# Shaping a nanobody against an acyl carrier protein

The starting design is a nanobody of 117 residues that lies across two helical stretches of an acyl carrier protein from Roseobacteraceae. All the structures and effects on binding described here come from computer prediction, not from experiments.

Target sequence: MMEKRVKEWMISYIASVLDCEAETIEADATFDILGLDSVEAVIMAGLMEEEFRVAIDPLELYENPSIAAFAAHFVKQHAQTGSEAGTPA

Starting nanobody: QVQLQESGGGLVQPGGSLRLSCAASGSDSDISLMGWYRQAPGKQRELVAAIFSSGRTVYADSVKGRFTISRDNAKNTVYLQMNSLKPEDTAVYYCTAIVSGTPIAYWGQGTQVTVSS

Predicted starting complex, target first:
């Protein structure tokens, strides 16, 4: 389940950076309420680009400003599934 | 276990410069991100700058144009060149590293930077 993997990655990252326990991280709270400012969120996105090998526009974090919202968005926008017809390059 | 060792902090006059270094040791995996946070008395720890293994950099707005982050991937060492220092840059500066493949942040013990006339 890709969405769950993304959420767990983000929870682990945020808990590690903020030096708190993962079970205290509220997935529906906004990043700023969790204590992660916008520049730190951009860093998280960059790490996710490397981990998941996708390109992430920082605006995606602004528009989806919680772990739950961003993970759902991430799967819709960036995850690849199944076979594809008519691959260009 | 990754261990981080900062150096280069100290006392400097406003307008002066310092260069911080931080060497990472003990990692079996590549380090995907290295960076610097700082914490001034009575304030929350805040990002200063970060650099990915690719060389991509991110800076806090308050330091853009004055601070330059760089890294030597072969030595697992990150540097922070701090120019045009201001009293508000006074803080303990912490090195951090994120190991590739896991979202685990490691932290150094911190080095004091004091900007005062």
């Amino acid at each position: 389940m890709m969405e769950k993997r993304v959420k767990e990655w983000m929870i682990s990252y945020i808990a590690s950076v903020l030096d708190c326990e993962a079970e205290t991280i509220e997935a529906d709270a906004t990043f700023d309420i969790l204590g992660l400012d916008s520049v730190e969120a951009v860093i998280m996105a960059g790490l996710m680009e490397e981990e998941f090998r996708v390109a992430i526009d920082p605006l995606e974090l602004y528009e989806n400003p919680s772990i739950a919202a961003f993970a759902a968005h991430f799967v819709k926008q960036h995850a690849q599934t199944g076979s594809e017809a008519g691959t260009p390059a | 276990q990754v261990q981080l060792q900062e150096s280069g902090g100290g006392l400097v006059q406003p307008g002066g410069s310092l260069r911080l270094s931080c060497a990472a040791s003990g990692s079996d995996s590549d380090i995907s991100l290295m960076g610097w946070y700082r914490q001034a008395p009575g304030k929350q720890r805040e990002l200063v700058a970060a650099i990915f293994s690719s060389g991509r950099t991110v800076y806090a707005d308050s330091v853009k144009g004055r601070f330059t982050i760089s890294r030597d991937n072969a030595k697992n060492t990150v540097y922070l060149q701090m120019n045009s220092l201001k009293p508000e840059d006074t803080a303990v500066y912490y090195c951090t590293a994120i190991v590739s493949g896991t979202p685990i942040a490691y932290w150094g013990q911190g080095t004091q930077v004091t900007v005062s006339s």

Residues are numbered sequentially along each chain, without an antibody numbering scheme. The binder's CDR3 loop meets one stretch: Pro103 rests against target Trp9, Ser12 and Tyr13, and Ala105 hydrogen bonds through its backbone to target Ser16. Just beyond the loop, binder Trp107 touches target Val17.

On the other stretch, binder Leu33, Phe52 and Val58 gather around a hydrophobic patch formed by target Ile43, Gly46 and Leu47. The binder's own Leu47, in the framework, touches target Val39 and Ile43, while its Ile98 spans target Tyr13 and Leu47. Binder Tyr37 hydrogen bonds to target Glu40, and binder Arg56 forms a salt bridge with target Glu49.

Each step makes one or more swaps in the binder and is compared with the template, the best design up to that point.

## Where CDR3 meets Ser16 and Val17

What happens when A105L puts a larger side chain near the end of CDR3? Computed binding goes up, and Leu105 enters the template. Alanine lies against target Ser16, whereas leucine reaches Val17 and keeps the backbone hydrogen bond to Ser16. The longer side chain probably helps by covering a nonpolar surface that a methyl group cannot reach.

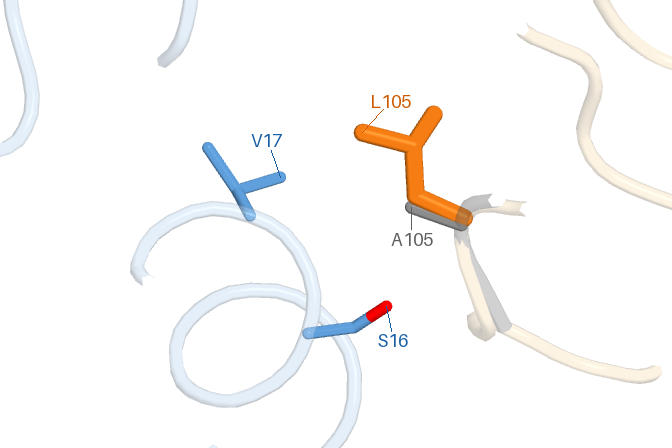
A105L beside target Ser16 and Val17, with the old side chain in gray, the new one in orange and target residues in blue. Here and below, any dashes link polar atoms that lie close in one sampled model; some don't hold up in repeat predictions, and the text doesn't count them.

How does L105M fare, with its unbranched, more flexible side chain? Computed binding holds about level, so leucine stays. Methionine makes the same hydrogen bond to target Ser16 and the same contact with Val17. Either of these long hydrophobic residues appears able to do the job.

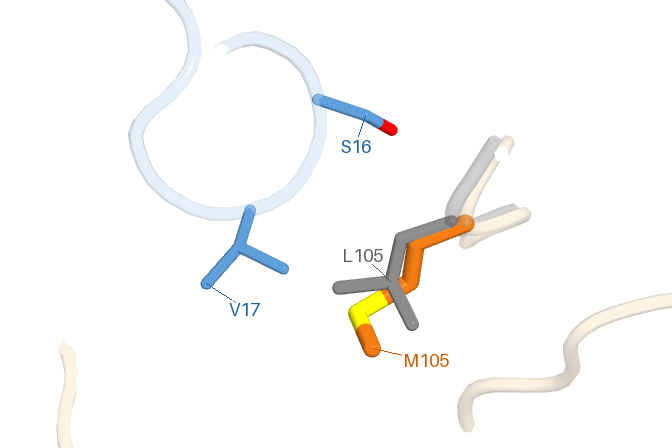
L105M with target Ser16 and Val17.

And what of valine at that position, L105V? Computed binding goes down, and the swap is dropped. Valine keeps the hydrogen bond and touches target Tyr13 and Ser16 as well as Val17, so lost contacts are not the explanation. Being shorter and branched next to the backbone, it may fit less comfortably than leucine or methionine.

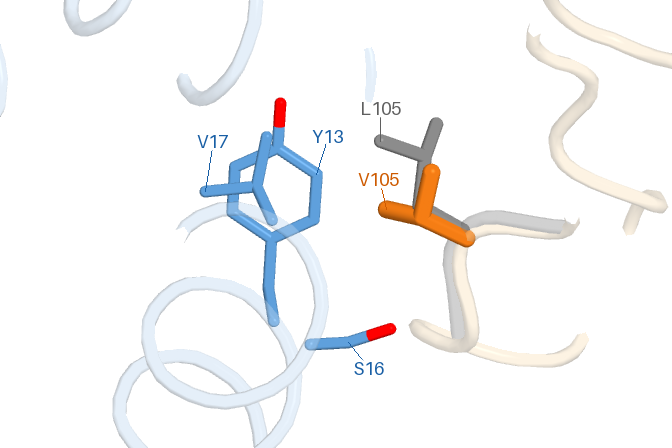
L105V with target Tyr13, Ser16 and Val17.

## Across the CDR loops

What comes of changing CDR1 and CDR2 together with S29L/D30P/R56F? Predicted binding falls, and none of these swaps is kept. Binder positions 29 and 30 make no steady contact with the target before or after. Phe56 gives up arginine's salt bridge to target Glu49 and finds nothing in return. That is a plausible cost beside an acidic surface, but the CDR1 swaps could also matter by altering their loop.

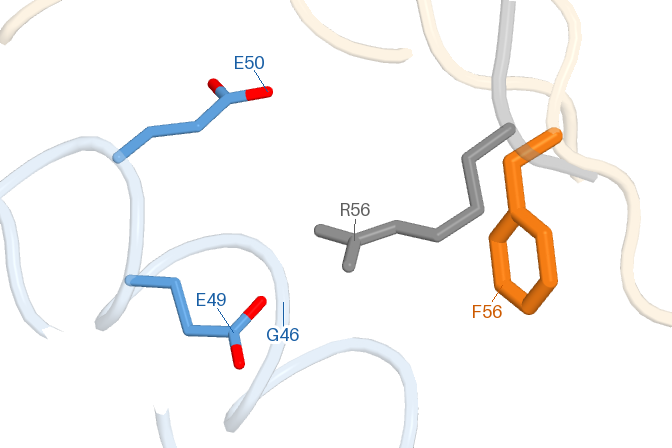
R56F near target Gly46, Glu49 and Glu50.

What does P103L do in the middle of CDR3? Computed binding goes down sharply, and proline remains. Leucine still touches target Trp9 and Ser12 and adds a backbone hydrogen bond to Ser16, while binder Ala50 picks up target Ile43. However, both position 103 and binder Ile98 lose their contact with target Tyr13. Proline's ring restricts the backbone, so removing it may unsettle the way the loop sits on this helix.

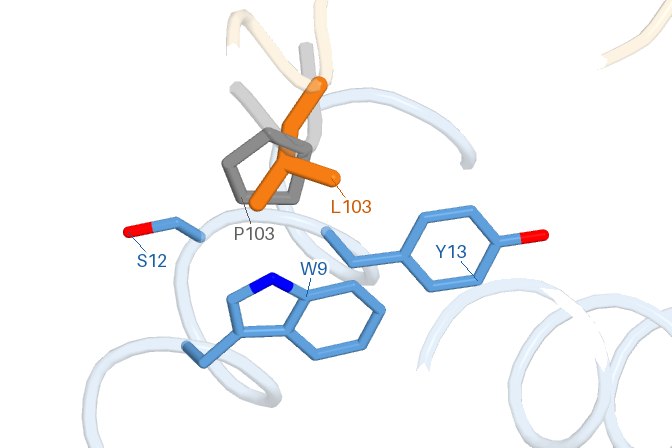
P103L with target Trp9, Ser12 and Tyr13.

Where does the combination Y59F/V99P/T102I lead? Computed binding goes up, and all three swaps join the template. Binder position 59 only grazes target Val39 with either ring, and positions 99 and 102 have no steady contact before or after. Elsewhere, binder Ser32 gains a hydrogen bond to target Glu50, and Pro103 loses contact with target Ser12. The benefit may be indirect, perhaps through the shape of CDR3, but this step cannot assign it to any one swap.

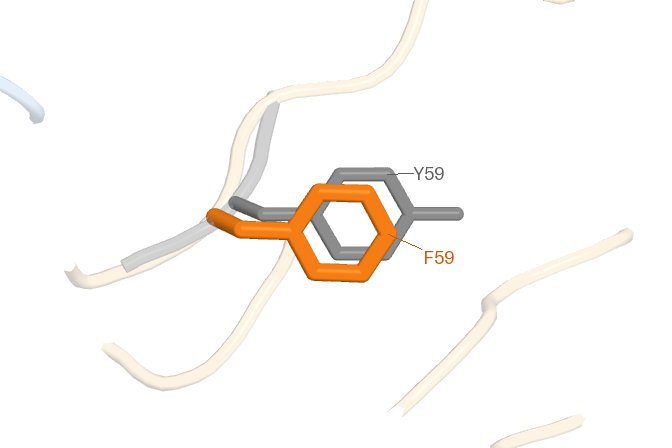
Y59F, with no target residue close enough to be drawn.

How does position 105 respond to proline, in L105P? Predicted binding takes a steep fall, so the template keeps leucine. Proline touches target Ser16 but loses both the hydrogen bond to it and the contact with Val17. It has no backbone NH to donate, which probably explains why a bond shared by alanine, leucine, methionine and valine disappears. Farther away, binder Leu47 loses target Glu40 and binder Val58 loses target Val39, suggesting a wider shift.

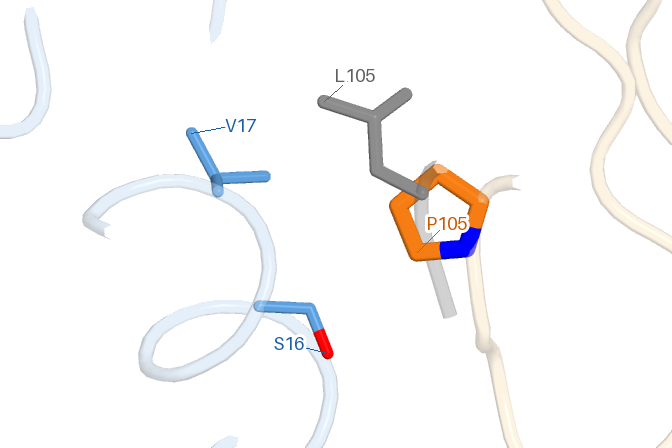
L105P with target Ser16 and Val17.

## The patch around target Ile43 and Leu47

What follows when L33F/F52E/I98N changes this region from all three loops? Computed binding drops by a large margin, and the set is discarded. Phe33 extends leucine's contact with target Ile43 to Gly46 and Leu47. Glu52, however, only brushes Gly46, where phenylalanine covered all three, and Asn98 keeps target Leu47 but loses Tyr13.

New hydrogen bonds from binder Ser100 to target Glu50 and from the Pro103 backbone to target Ser12 do not make up the difference. Putting charged and polar groups on a hydrophobic patch near target glutamates is a likely cause, though the swaps are not tested separately.

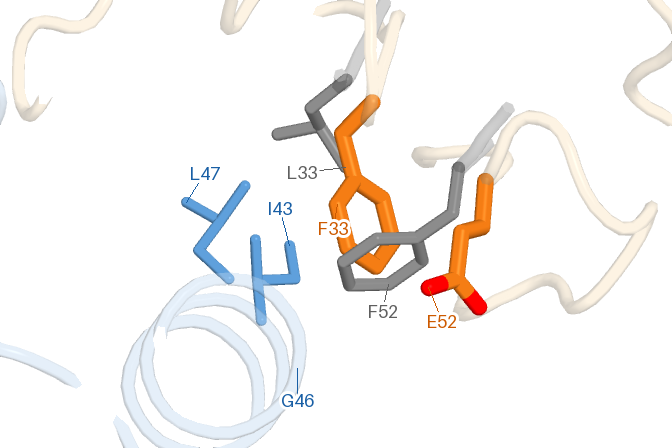
L33F and F52E, two of the swaps in this step, with target Ile43, Gly46 and Leu47.

What about a larger aromatic ring, F52W? Computed binding goes down, and Phe52 stays. Tryptophan retains target Ile43 and Gly46 but loses Leu47, and the salt bridge from binder Arg56 to target Glu49 breaks. Binder Pro103 does gain a backbone hydrogen bond with target Tyr13. Glycine leaves a shallow space on a helix, and the double ring may be too broad to settle there as phenylalanine does.

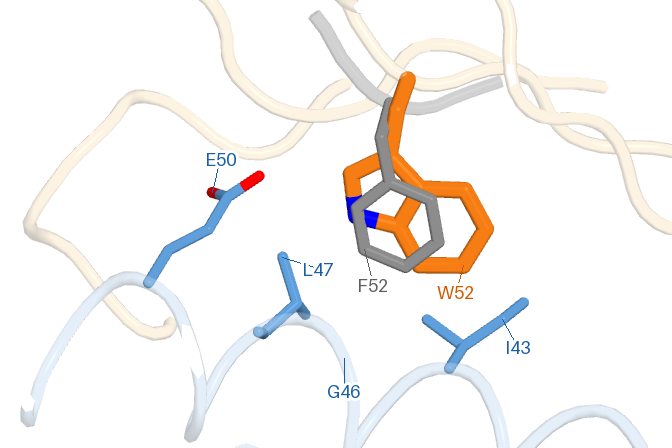
F52W with target Ile43, Gly46, Leu47 and Glu50.

What is the effect of removing a single carbon with I98V? Computed binding goes up, and Val98 is carried forward. Valine keeps target Leu47 and lets go of Tyr13. Binder Leu33 now reaches target Leu47 too, while Pro103 trades its packing against target Tyr13 for contact and a backbone hydrogen bond with Ser12. The smaller residue may let its neighbours settle more closely. Evidently, contact between position 98 and Tyr13 is not needed in itself.

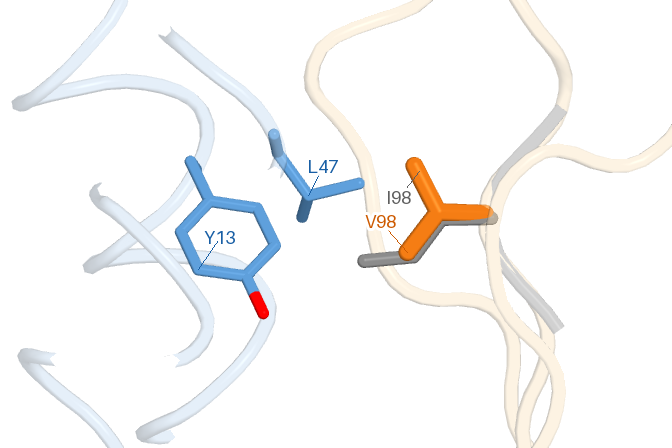
I98V with target Tyr13 and Leu47.

## The rim beside Glu50

What does S32N bring to CDR1? Computed binding is essentially unchanged, and serine is retained. Asparagine gives up the hydrogen bond to target Glu50 and leans on target Leu47 instead. Either the new contact compensates, or that hydrogen bond contributes little.

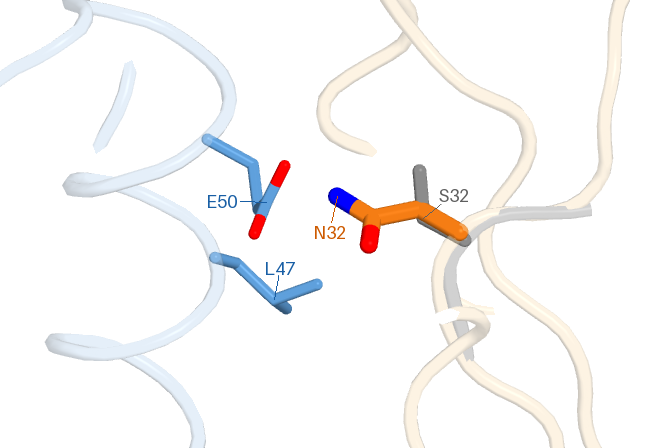
S32N with target Leu47 and Glu50.

How about exchanging a polar side chain for a hydrophobic one with S100V? Predicted binding stays about the same, as does the template. Neither residue makes steady contact with the target, so valine seems to have nothing to bury itself against.

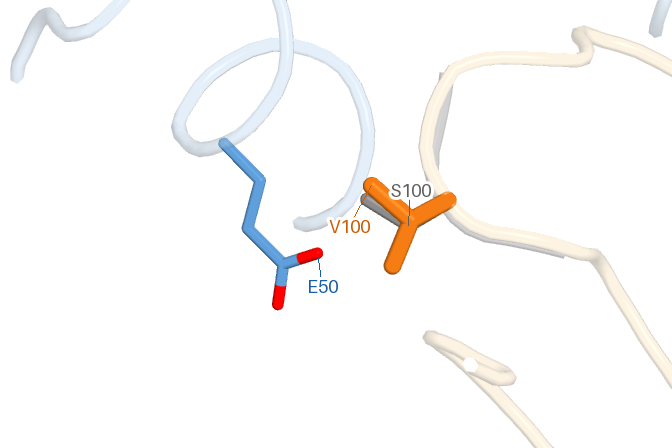
S100V near target Glu50.

What happens when S32D/F59L/S100I go in together? Computed binding again shows no clear change, and the swaps are left out. Asp32 replaces the hydrogen bond with packing against target Leu47 and Glu50, Leu59 loses the faint contact with target Val39, and Ile100 just skims Glu50. Binder Ile104 loses contact with target Ser16, and the Arg56 salt bridge disappears. Unless something offsets it here, that bridge is dispensable, which weakens it as the sole explanation for the declines with F52W and S29L/D30P/R56F.

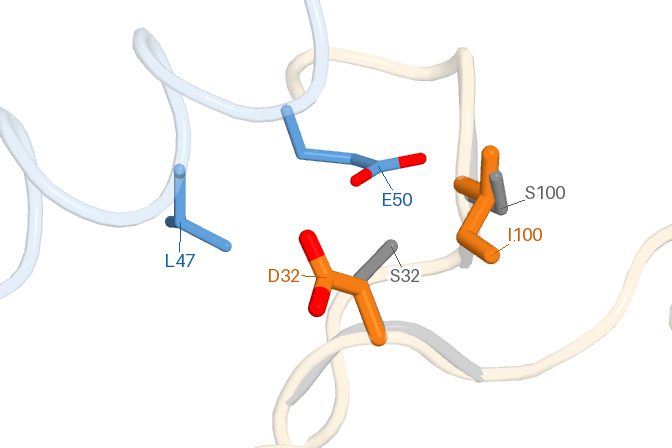
S32D and S100I with target Leu47 and Glu50.

## Ring side chains in CDR3 and CDR2

How does an aromatic residue fare beside target Trp9 and Tyr13, with P103F? Computed binding goes down, so proline keeps its place. Phenylalanine touches target Trp9, Tyr13, Leu47 and Met48, but gives up proline's contact with Ser12 and its backbone hydrogen bonds to Ser12 and Tyr13. Binder Ile104 also loses target Ser16. Together with P103L, this suggests that proline's compact shape and constrained backbone matter more than hydrophobic reach.

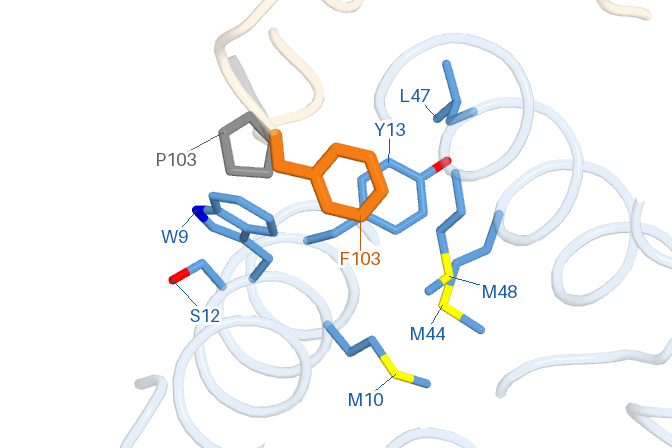
P103F with target Trp9, Met10, Ser12, Tyr13, Met44, Leu47 and Met48.

What does restoring the original hydroxyl with F59Y do? Computed binding hardly moves, and Phe59 remains. Both rings make only glancing contact with target Val39. The earlier gain from Y59F/V99P/T102I therefore probably comes from V99P, T102I or the pair.

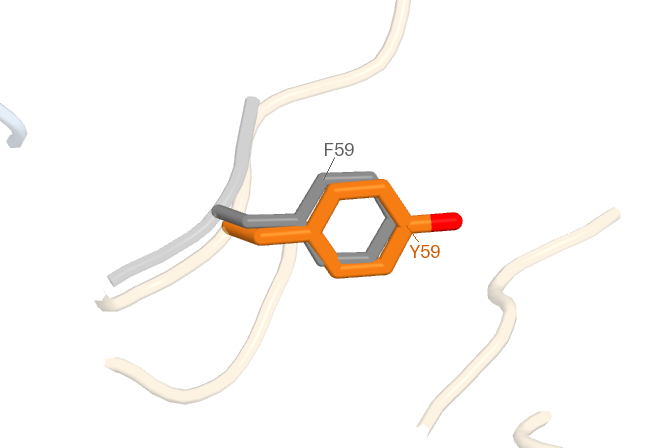
F59Y, with no target residue near enough to be shown.

And if F52I replaces the ring with a branched hydrophobic side chain? Predicted binding declines, and the swap is not kept. Isoleucine loses target Ile43, Gly46 and Leu47 and merely brushes Glu50. Binder Leu33 also loses target Ile43, and Ile104 loses target Ser16. Since tryptophan also falls short, this site seems to need phenylalanine's particular size and flat shape.

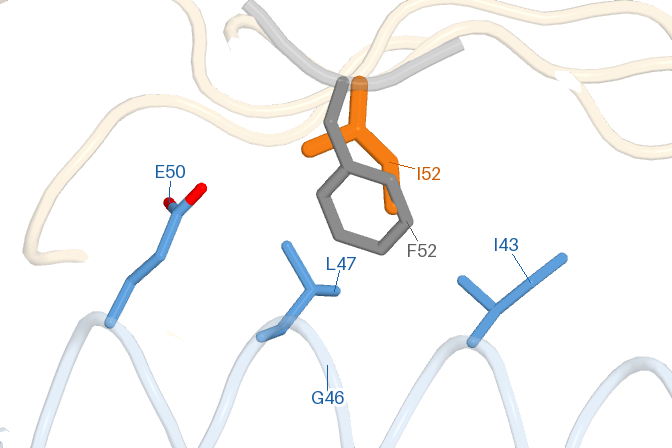
F52I with target Ile43, Gly46, Leu47 and Glu50.

## The assembled interface

The best design overall carries Y59F/I98V/V99P/T102I/A105L. Its computed binding is far above that of the start, and its interface is predicted with confidence. In this model, binder Arg45 also forms a salt bridge with target Asp19, and binder Trp107 hydrogen bonds to the backbone of target Ser16.

Final nanobody: QVQLQESGGGLVQPGGSLRLSCAASGSDSDISLMGWYRQAPGKQRELVAAIFSSGRTVFADSVKGRFTISRDNAKNTVYLQMNSLKPEDTAVYYCTAVPSGIPILYWGQGTQVTVSS

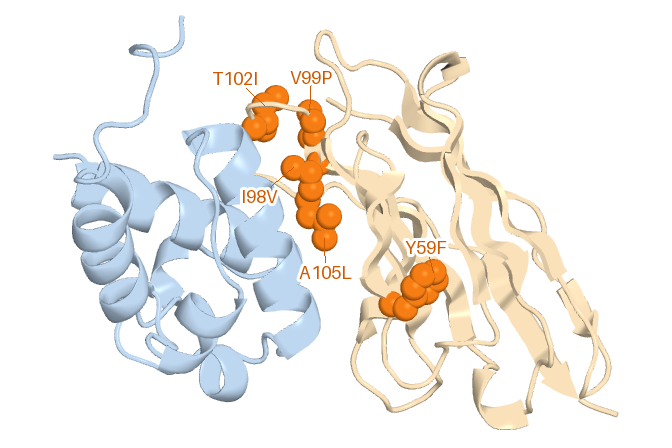
The whole final complex, with the target in pale blue, the binder in pale orange and side chains that differ from the start as orange spheres.

## What this target wants from a binder

The predictions favor well-fitted hydrophobic cover for target Ile43, Gly46 and Leu47, with phenylalanine at binder position 52 and the compact Val98 alongside Leu33. On the other helical stretch, they favor Pro103 against target Trp9 and Ser12. Position 105 does best with leucine or methionine, which reach target Val17 while keeping the backbone hydrogen bond to Ser16.

Binder Pro99 and Ile102 are worth keeping together, although their separate roles are unknown. Binder Tyr37, Leu47, Val58 and Trp107 supply further contacts but are never varied. Positions 32, 59 and 100 tolerate the swaps tried, and the polar links to target Glu49 and Glu50 appear less decisive than the central packing.

The predictions argue against proline or valine at 105, leucine or phenylalanine at 103, and tryptophan or isoleucine at 52. They also suggest, less directly, keeping charged and polar side chains off the hydrophobic patch.